# Substitutions in a minibinder against hydroxyisourate hydrolase

Target, hydroxyisourate hydrolase from Sordariomycetes: MSAPAAQDRITCHVLDTTAGRPARGLRVRLELQAPAAAGTTTAASHHGQSAQPSRTFESQTDDDGRVRTWLPYSSSNASGEVPVYTLEDVLGTAEGEAGAAAEGSSTTTTTTTTWTLRFDTEGYFGGPDETFFPEAAVTFRVAPGQHYHVPLLLSPYSYTTYRGS

Starting binder, a helical design of 64 residues: SAYDELEEMLAEFDSDDEEFEEPKRLMRQDFRQLRGSWSAEQIQVLKSFFRDHLEQVAYEKQQQ

Structure prediction before any mutation:
Amino acid sequence: MSAPAAQDRITCHVLDTTAGRPARGLRVRLELQAPAAAGTTTAASHHGQSAQPSRTFESQTDDDGRVRTWLPYSSSNASGEVPVYTLEDVLGTAEGEAGAAAEGSSTTTTTTTTWTLRFDTEGYFGGPDETFFPEAAVTFRVAPGQHYHVPLLLSPYSYTTYRGS
Amino acid sequence: SAYDELEEMLAEFDSDDEEFEEPKRLMRQDFRQLRGSWSAEQIQVLKSFFRDHLEQVAYEKQQQ
Repeated sequence: MSAPAAQDRITCHVLDTTAGRPARGLRVRLELQAPAAAGTTTAASHHGQSAQPSRTFESQTDDDGRVRTWLPYSSSNASGEVPVYTLEDVLGTAEGEAGAAAEGSSTTTTTTTTWTLRFDTEGYFGGPDETFFPEAAVTFRVAPGQHYHVPLLLSPYSYTTYRGS
Repeated sequence: SAYDELEEMLAEFDSDDEEFEEPKRLMRQDFRQLRGSWSAEQIQVLKSFFRDHLEQVAYEKQQQ
């Protein structure tokens, strides 16, 4: 088992452009998107499952507006004592599943997985009347073995992210 | 000036295959829109934010 010491493979950085400062204390979820299978078990957060129990992670931005590490998302209770999978564990399993599916289809050189960052903009700005966005979402592909950093400029009525061309 | 400092930082990220040009263009555009209301310290935060993204672009280039 490898717990990340300093930083997970997926990080983000958020600036609040209205306040002119990092967006501190913004809650963020990171979700693995299902490739084709209906009904993943991500809604069932139970101990003792033979498969990975969660495809959703949560965190919040620090004083610099960054998320560097993720915790498994739990919707059923607040038991932090429950052993849960790391982001690296879920990435490894998902990349293995994507590779197996690709073997039954046309050739691809990369077996990417698809992930979504969901930023709780409504909670951050202080309610539904303070922003147009109940949340901001960024969906992106992750290649095996790579790390990703997702920037976000955020205001109550617009958000912008960047990617190399 | 703050513009000179931005350009100095952006120049650290050169590439013959032009992968930095579009993100740099967008960053200059956002910088121009934001600088009028931000303090010098806030501008440094913005430059650090842009640098982190350009480092990701450079990392992805190295993996190709």

The site spans target strands and adjoining loops. Target residues L15, P151, L152 and L153 form a hydrophobic patch, bordered by Y162, the T17–P22 segment and the polar side chains of H13, R66 and H149. The binder meets this surface with helices 2 and 3 and the loop between them.

All structures and binding outcomes here are computational estimates, and none has been measured. Each trial modifies the running best, initially the starting design, and its substitutions carry forward only if predicted binding improves.

## 1. L46→H, F49→Y and E60→D

With L46→H, F49→Y and E60→D in helix 3, predicted binding is far weaker. Beforehand, F49 sits on the hydrophobic patch, L46 grazes it, and E60 forms a salt bridge with target R163. The variant cannot be placed reliably. Burying polar groups at the patch may be costly, though shortening the acidic side chain could also contribute.

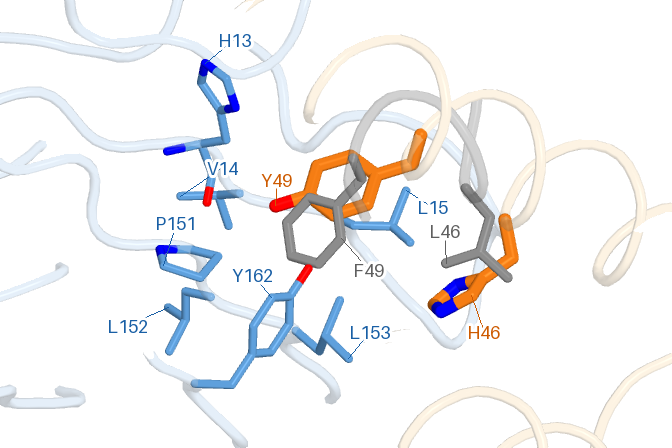
F49→Y and L46→H, with old side chains in gray, new ones in orange and target residues, including L15, P151 and L153, in blue. Throughout, dashed lines are the polar contacts of just the one model drawn; only those that persist from model to model count as bonds in the text.

## 2. M27→F and V57→I

The variant carrying M27→F in helix 2 and V57→I in helix 3 is predicted to bind more weakly. The positions keep their respective target partners, Y162 and G164, but binder F50 loses Y162 and V45 loses target L15. The bulkier side chains may disturb how the helices settle.

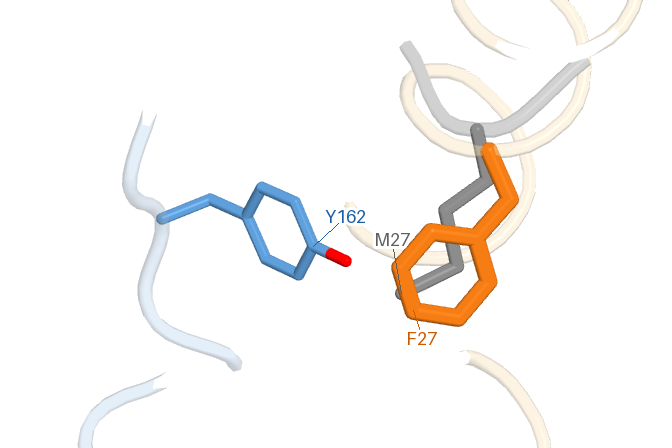
M27→F beside target Y162.

## 3. E22→I, L34→V and Y59→W

Together, E22→I, L34→V and Y59→W come out behind in the prediction. In helix 2, position 22 makes no lasting target contact, and the shorter V34 no longer reaches target T17. In helix 3, W59 rests against target H147 but lacks tyrosine's hydrogen bonds to Q146 and H147. Either loss could matter.

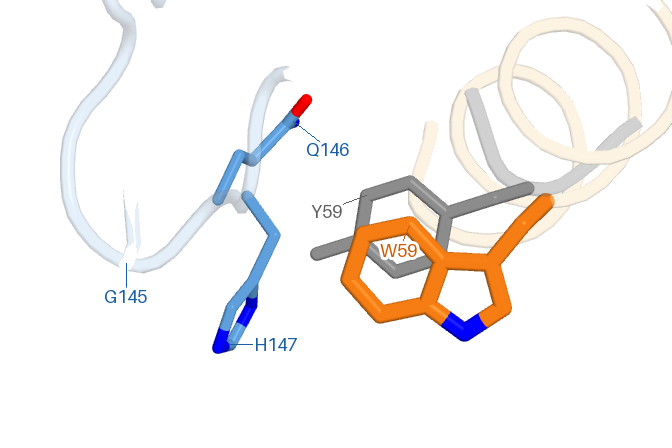
Y59→W with target G145, Q146 and H147.

## 4. L26→Q and Q56→F

Introducing L26→Q and Q56→F gives a better predicted binder, which becomes the running best. Q26 in helix 2 stays against target Y162. F56 in helix 3 gives up hydrogen bonds to the target backbone and lies along H147, Y148 and H149, while binder L46 and F49 gain contact with target L15 and V14, respectively. An aromatic side chain plausibly suits this ring-rich stretch, although neither substitution is tested alone.

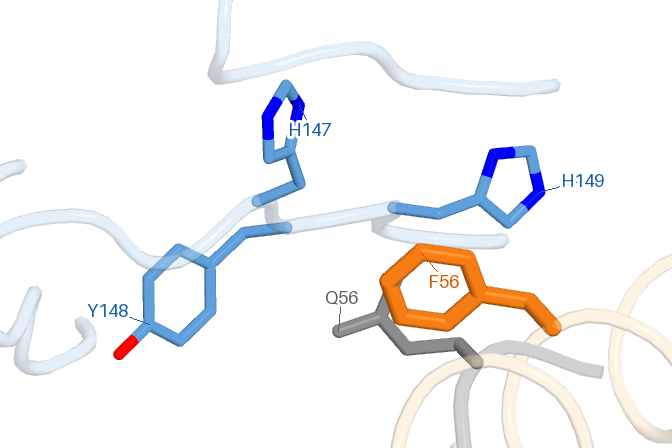
Q56→F with target H147, Y148 and H149.

## 5. L34→Q and D52→T

The pair L34→Q and D52→T is predicted to impair binding. Q34 still touches target T17. In helix 3, D52 hydrogen-bonds to target H13 and H149 and forms a salt bridge with R66, whereas T52 merely rests against H13. Losing this polar network is a likely cause, though Q34 may share the cost.

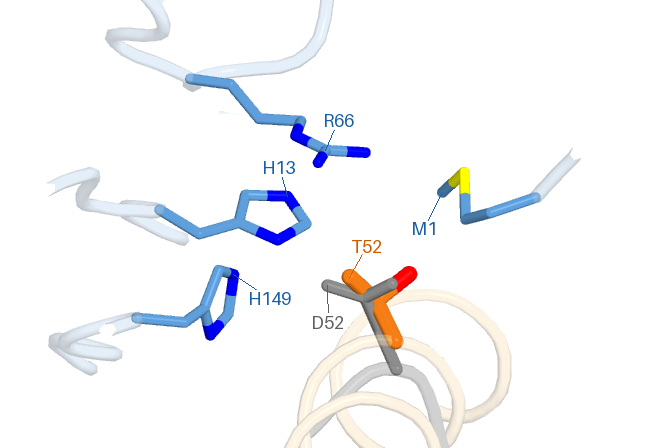
D52→T with target H13, R66 and H149.

## 6. W38→L

On its own, W38→L in the connecting loop weakens predicted binding. Tryptophan covers target T17 and G20 and donates a hydrogen bond to the T17 backbone. Leucine only brushes them and has no side-chain donor, suggesting that reach and hydrogen bonding are useful here.

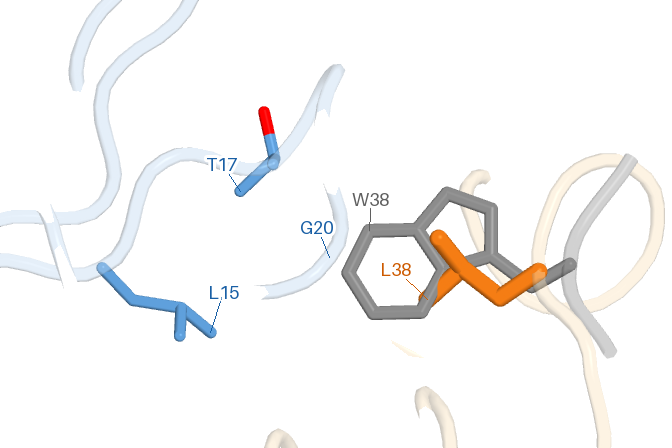
W38→L with target L15, T17 and G20.

## 7. D52→Q

The single substitution D52→Q yields a poorer predicted binder. Glutamine hydrogen-bonds to target H13 and R66, but the salt bridge and the bond to H149 disappear. A short, charged carboxylate appears to fit this cluster better than a longer, neutral amide.

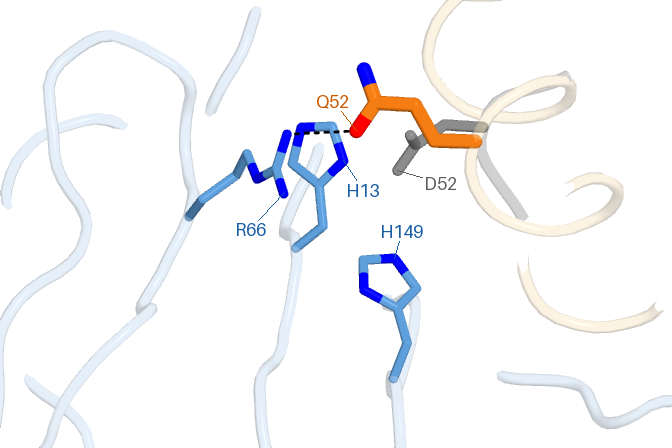
D52→Q with target H13, R66 and H149.

## 8. F49→V and D52→N

Combining F49→V with D52→N leaves the design far behind in the prediction. No dependable binding arrangement emerges, so the new contacts are unknown. Valine is probably too small to span the patch beneath F49, and asparagine removes the charge that pairs with target R66.

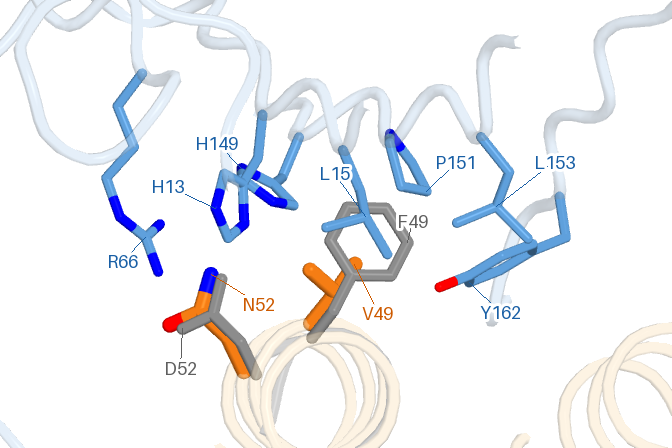
F49→V and D52→N with target residues including H13, L15, R66 and P151.

## 9. P23→Y and M27→I

After P23→Y and M27→I in helix 2, the design is predicted to bind far more weakly. P23 and M27 originally touch target G164 and Y162, respectively, but the variant's placement is uncertain. A large tyrosine or a β-branched isoleucine may fit poorly beside the target's C-terminal loop.

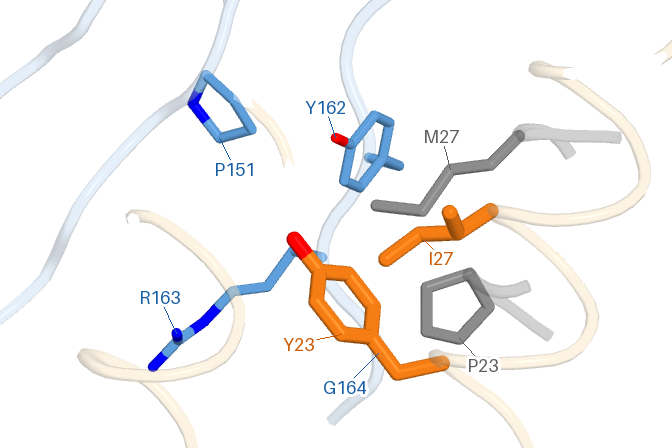
P23→Y and M27→I with target P151, Y162, R163 and G164.

## 10. F49→I and F56→Y

Predicted binding is much weaker with F49→I and F56→Y. I49 retains target H13, L15 and P151 but loses V14, L152 and L153, while Y56 loses target Y148. The reduced coverage suggests that hydrophobicity alone is insufficient at position 49, although the added hydroxyl at 56 may also hurt.

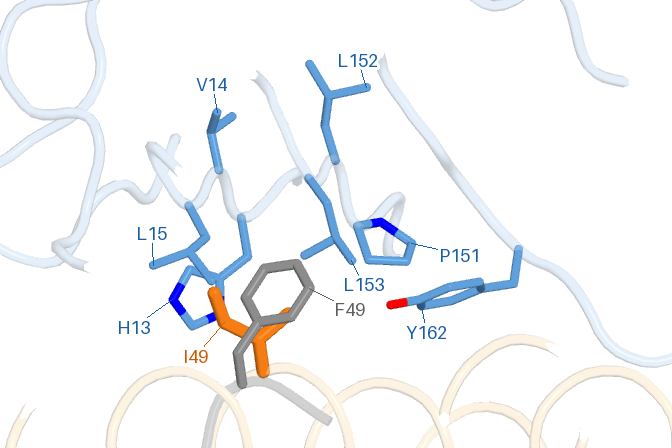
F49→I with target H13–L15, P151–L153 and Y162.

## 11. F20→I, W38→Y and V45→H

The combination F20→I, W38→Y and V45→H is predicted to improve binding and carries forward. Position 20 has no persistent target partner. Y38 preserves the hydrogen bond to the target T17 backbone and the contact with G20, consistent with a need for an aromatic donor. In helix 3, position 45 trades target L15 for R21 and P22, against which a flat histidine ring may fit well. The individual contributions remain unresolved.

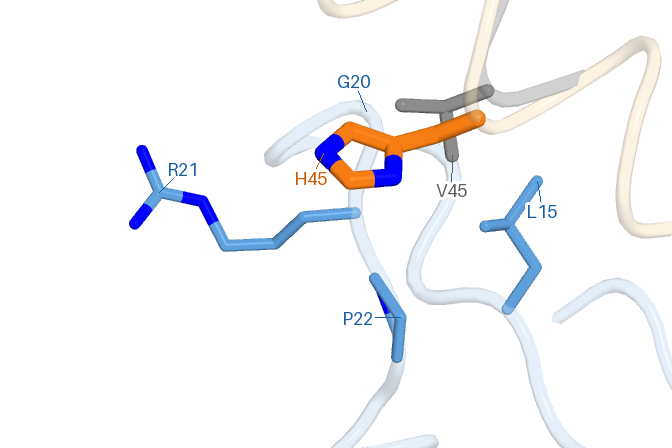
V45→H with target L15, G20, R21 and P22.

## 12. D30→G

With D30→G in helix 2, the design comes out behind in the prediction. Aspartate leans on target L153 and hydrogen-bonds to Y162, whereas glycine only skims L153 and T160. Binder D52 also loses its bonds to target H13 and H149. A new bond from binder Q33 to target T160 apparently fails to compensate, and glycine may also loosen the helix.

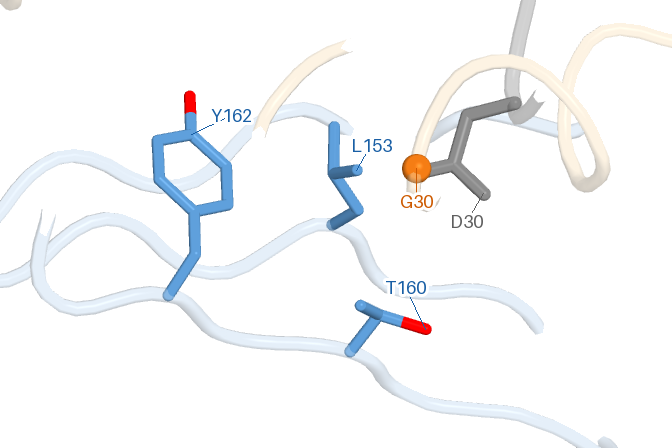
D30→G with target L153, T160 and Y162.

## 13. L34→R and F49→A

Making L34→R and F49→A produces a far poorer predicted binder. The variant has no reliable position on the target. Alanine removes the ring covering the hydrophobic patch, probably leaving a cavity, while arginine introduces a charge where leucine meets target T17.

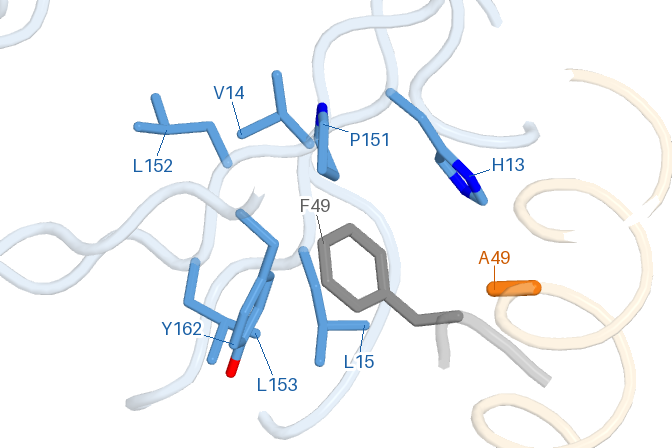
F49→A, overlaid on the earlier design's pose, with target residues including L15, P151 and L153.

## 14. L34→M, Q42→E and L46→E

The set L34→M, Q42→E and L46→E is predicted to impair binding severely. In the running best, L34 touches target T17, Q42 hydrogen-bonds to the A19 backbone, and L46 meets L15. The variant's contacts cannot be assigned. Glutamate lacks glutamine's side-chain donor at 42 and would place a charge against a hydrophobic surface at 46, both plausible penalties.

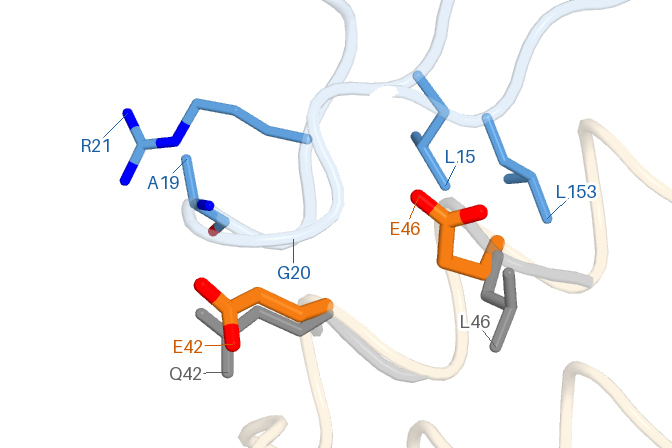
Q42→E and L46→E, overlaid on the earlier design's pose, with target L15, A19–R21 and L153.

## 15. E18→D

The conservative substitution E18→D in helix 2 makes predicted binding weaker. Neither side chain engages the target consistently, and the contacts do not explain the result.

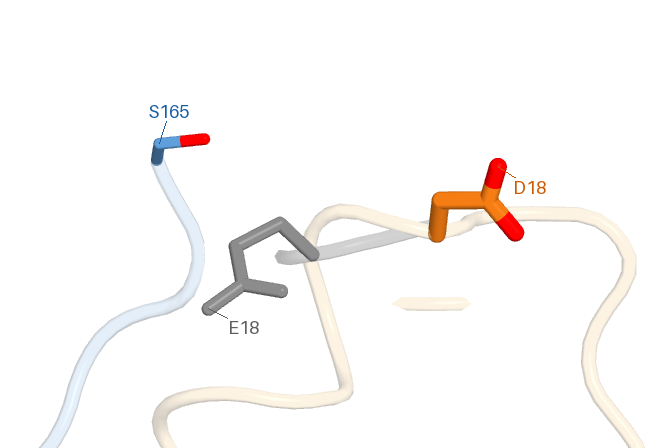
E18→D with target S165.

## 16. M27→A, L34→F and L46→I

With M27→A, L34→F and L46→I, the design falls far behind in the prediction. The original residues meet target Y162, T17 and L15, respectively, and the variant cannot be positioned with confidence. All the replacements are nonpolar, which points to size and shape as the likely problem.

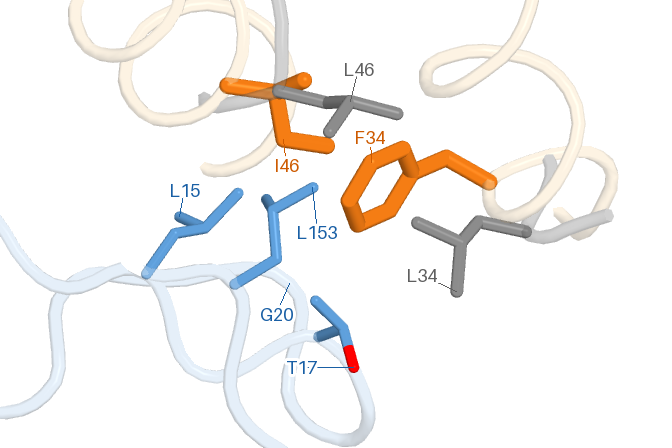
L34→F and L46→I with target L15, T17, G20 and L153.

## 17. Y3→E and S48→D

The variant with Y3→E in helix 1 and S48→D in helix 3 is predicted to bind more tightly and becomes the running best. Neither position holds a target contact before or after. Binder H53 gains packing against target H149 and loses Y162, but the contacts offer no direct explanation for the improvement.

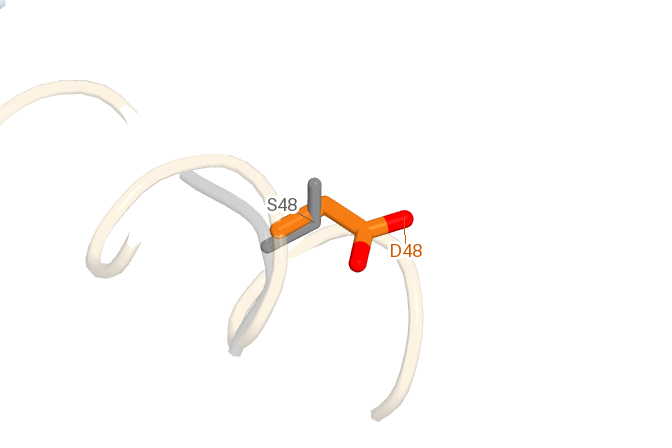
S48→D, with no target residue close enough to be drawn.

## 18. Y59→S and E60→L

Near the end of helix 3, Y59→S and E60→L weaken predicted binding. Position 59 has no stable target partner at this stage, and L60 only grazes target H147, where E60 sits more closely. Binder D52 and H53 both lose hydrogen bonds to target H149, suggesting an effect transmitted along the helix.

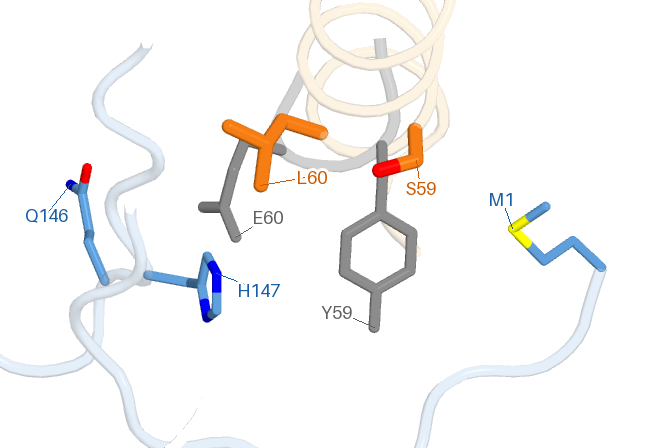
E60→L and Y59→S with target M1, Q146 and H147.

## 19. P23→L

Predicted binding is stronger with P23→L in helix 2, and the substitution is kept. Proline here only brushes target Y162, R163 and G164, whereas leucine settles against Y162. Its longer, flexible hydrocarbon side chain probably covers the ring better.

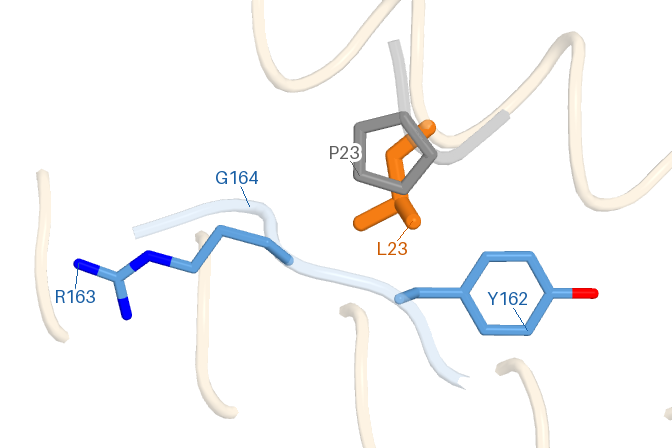
P23→L with target Y162, R163 and G164.

## The overall best design

The design from trial 19 is the overall best and a far better predicted binder than the start. It carries Y3→E, F20→I, P23→L, L26→Q, W38→Y, V45→H, S48→D and Q56→F, and its interface is modelled with confidence.

Final sequence: SAEDELEEMLAEFDSDDEEIEELKRQMRQDFRQLRGSYSAEQIQHLKDFFRDHLEFVAYEKQQQ

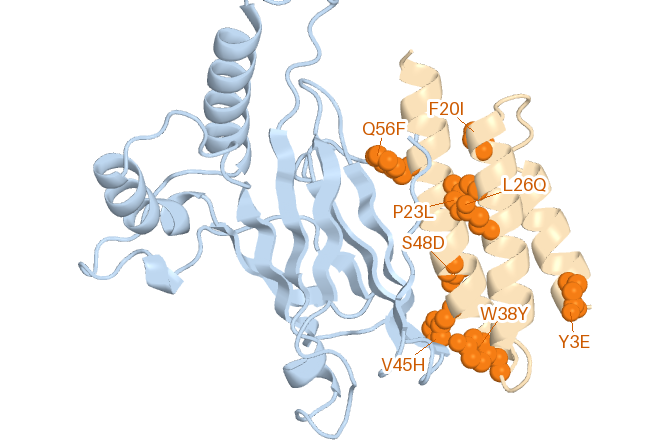
The final complex, with the target in pale blue, the binder in pale orange and side chains that differ from the start as orange spheres.

## What this target wants from a binder

The predictions favor a hydrophobic center, with binder F49 spanning the target's strand patch and L46 against target L15. Every variant altering either is a far poorer predicted binder, although each carries other substitutions too. Around target Y162, the favored arrangement is leucine at binder position 23 and a hydrogen-bonding aspartate at 30, accompanied by Q26, M27 and F50.

At the rim, the predictions favor aspartate at 52, facing target H13, R66 and H149, and an aromatic hydrogen-bond donor at 38, reaching the target T17 backbone. Combined substitutions give less direct support for binder F56 along target H147–H149, and for binder L34, Q42 and H45 along target T17–P22.

The predicted outcomes argue against smaller or more polar residues at 49, polar or charged ones at 46, loss of charge at 52, glycine at 30 and leucine at 38. Even nonpolar exchanges at 27, 34 and 46 occur only in weaker predicted binders, so shape appears to matter alongside hydrophobicity.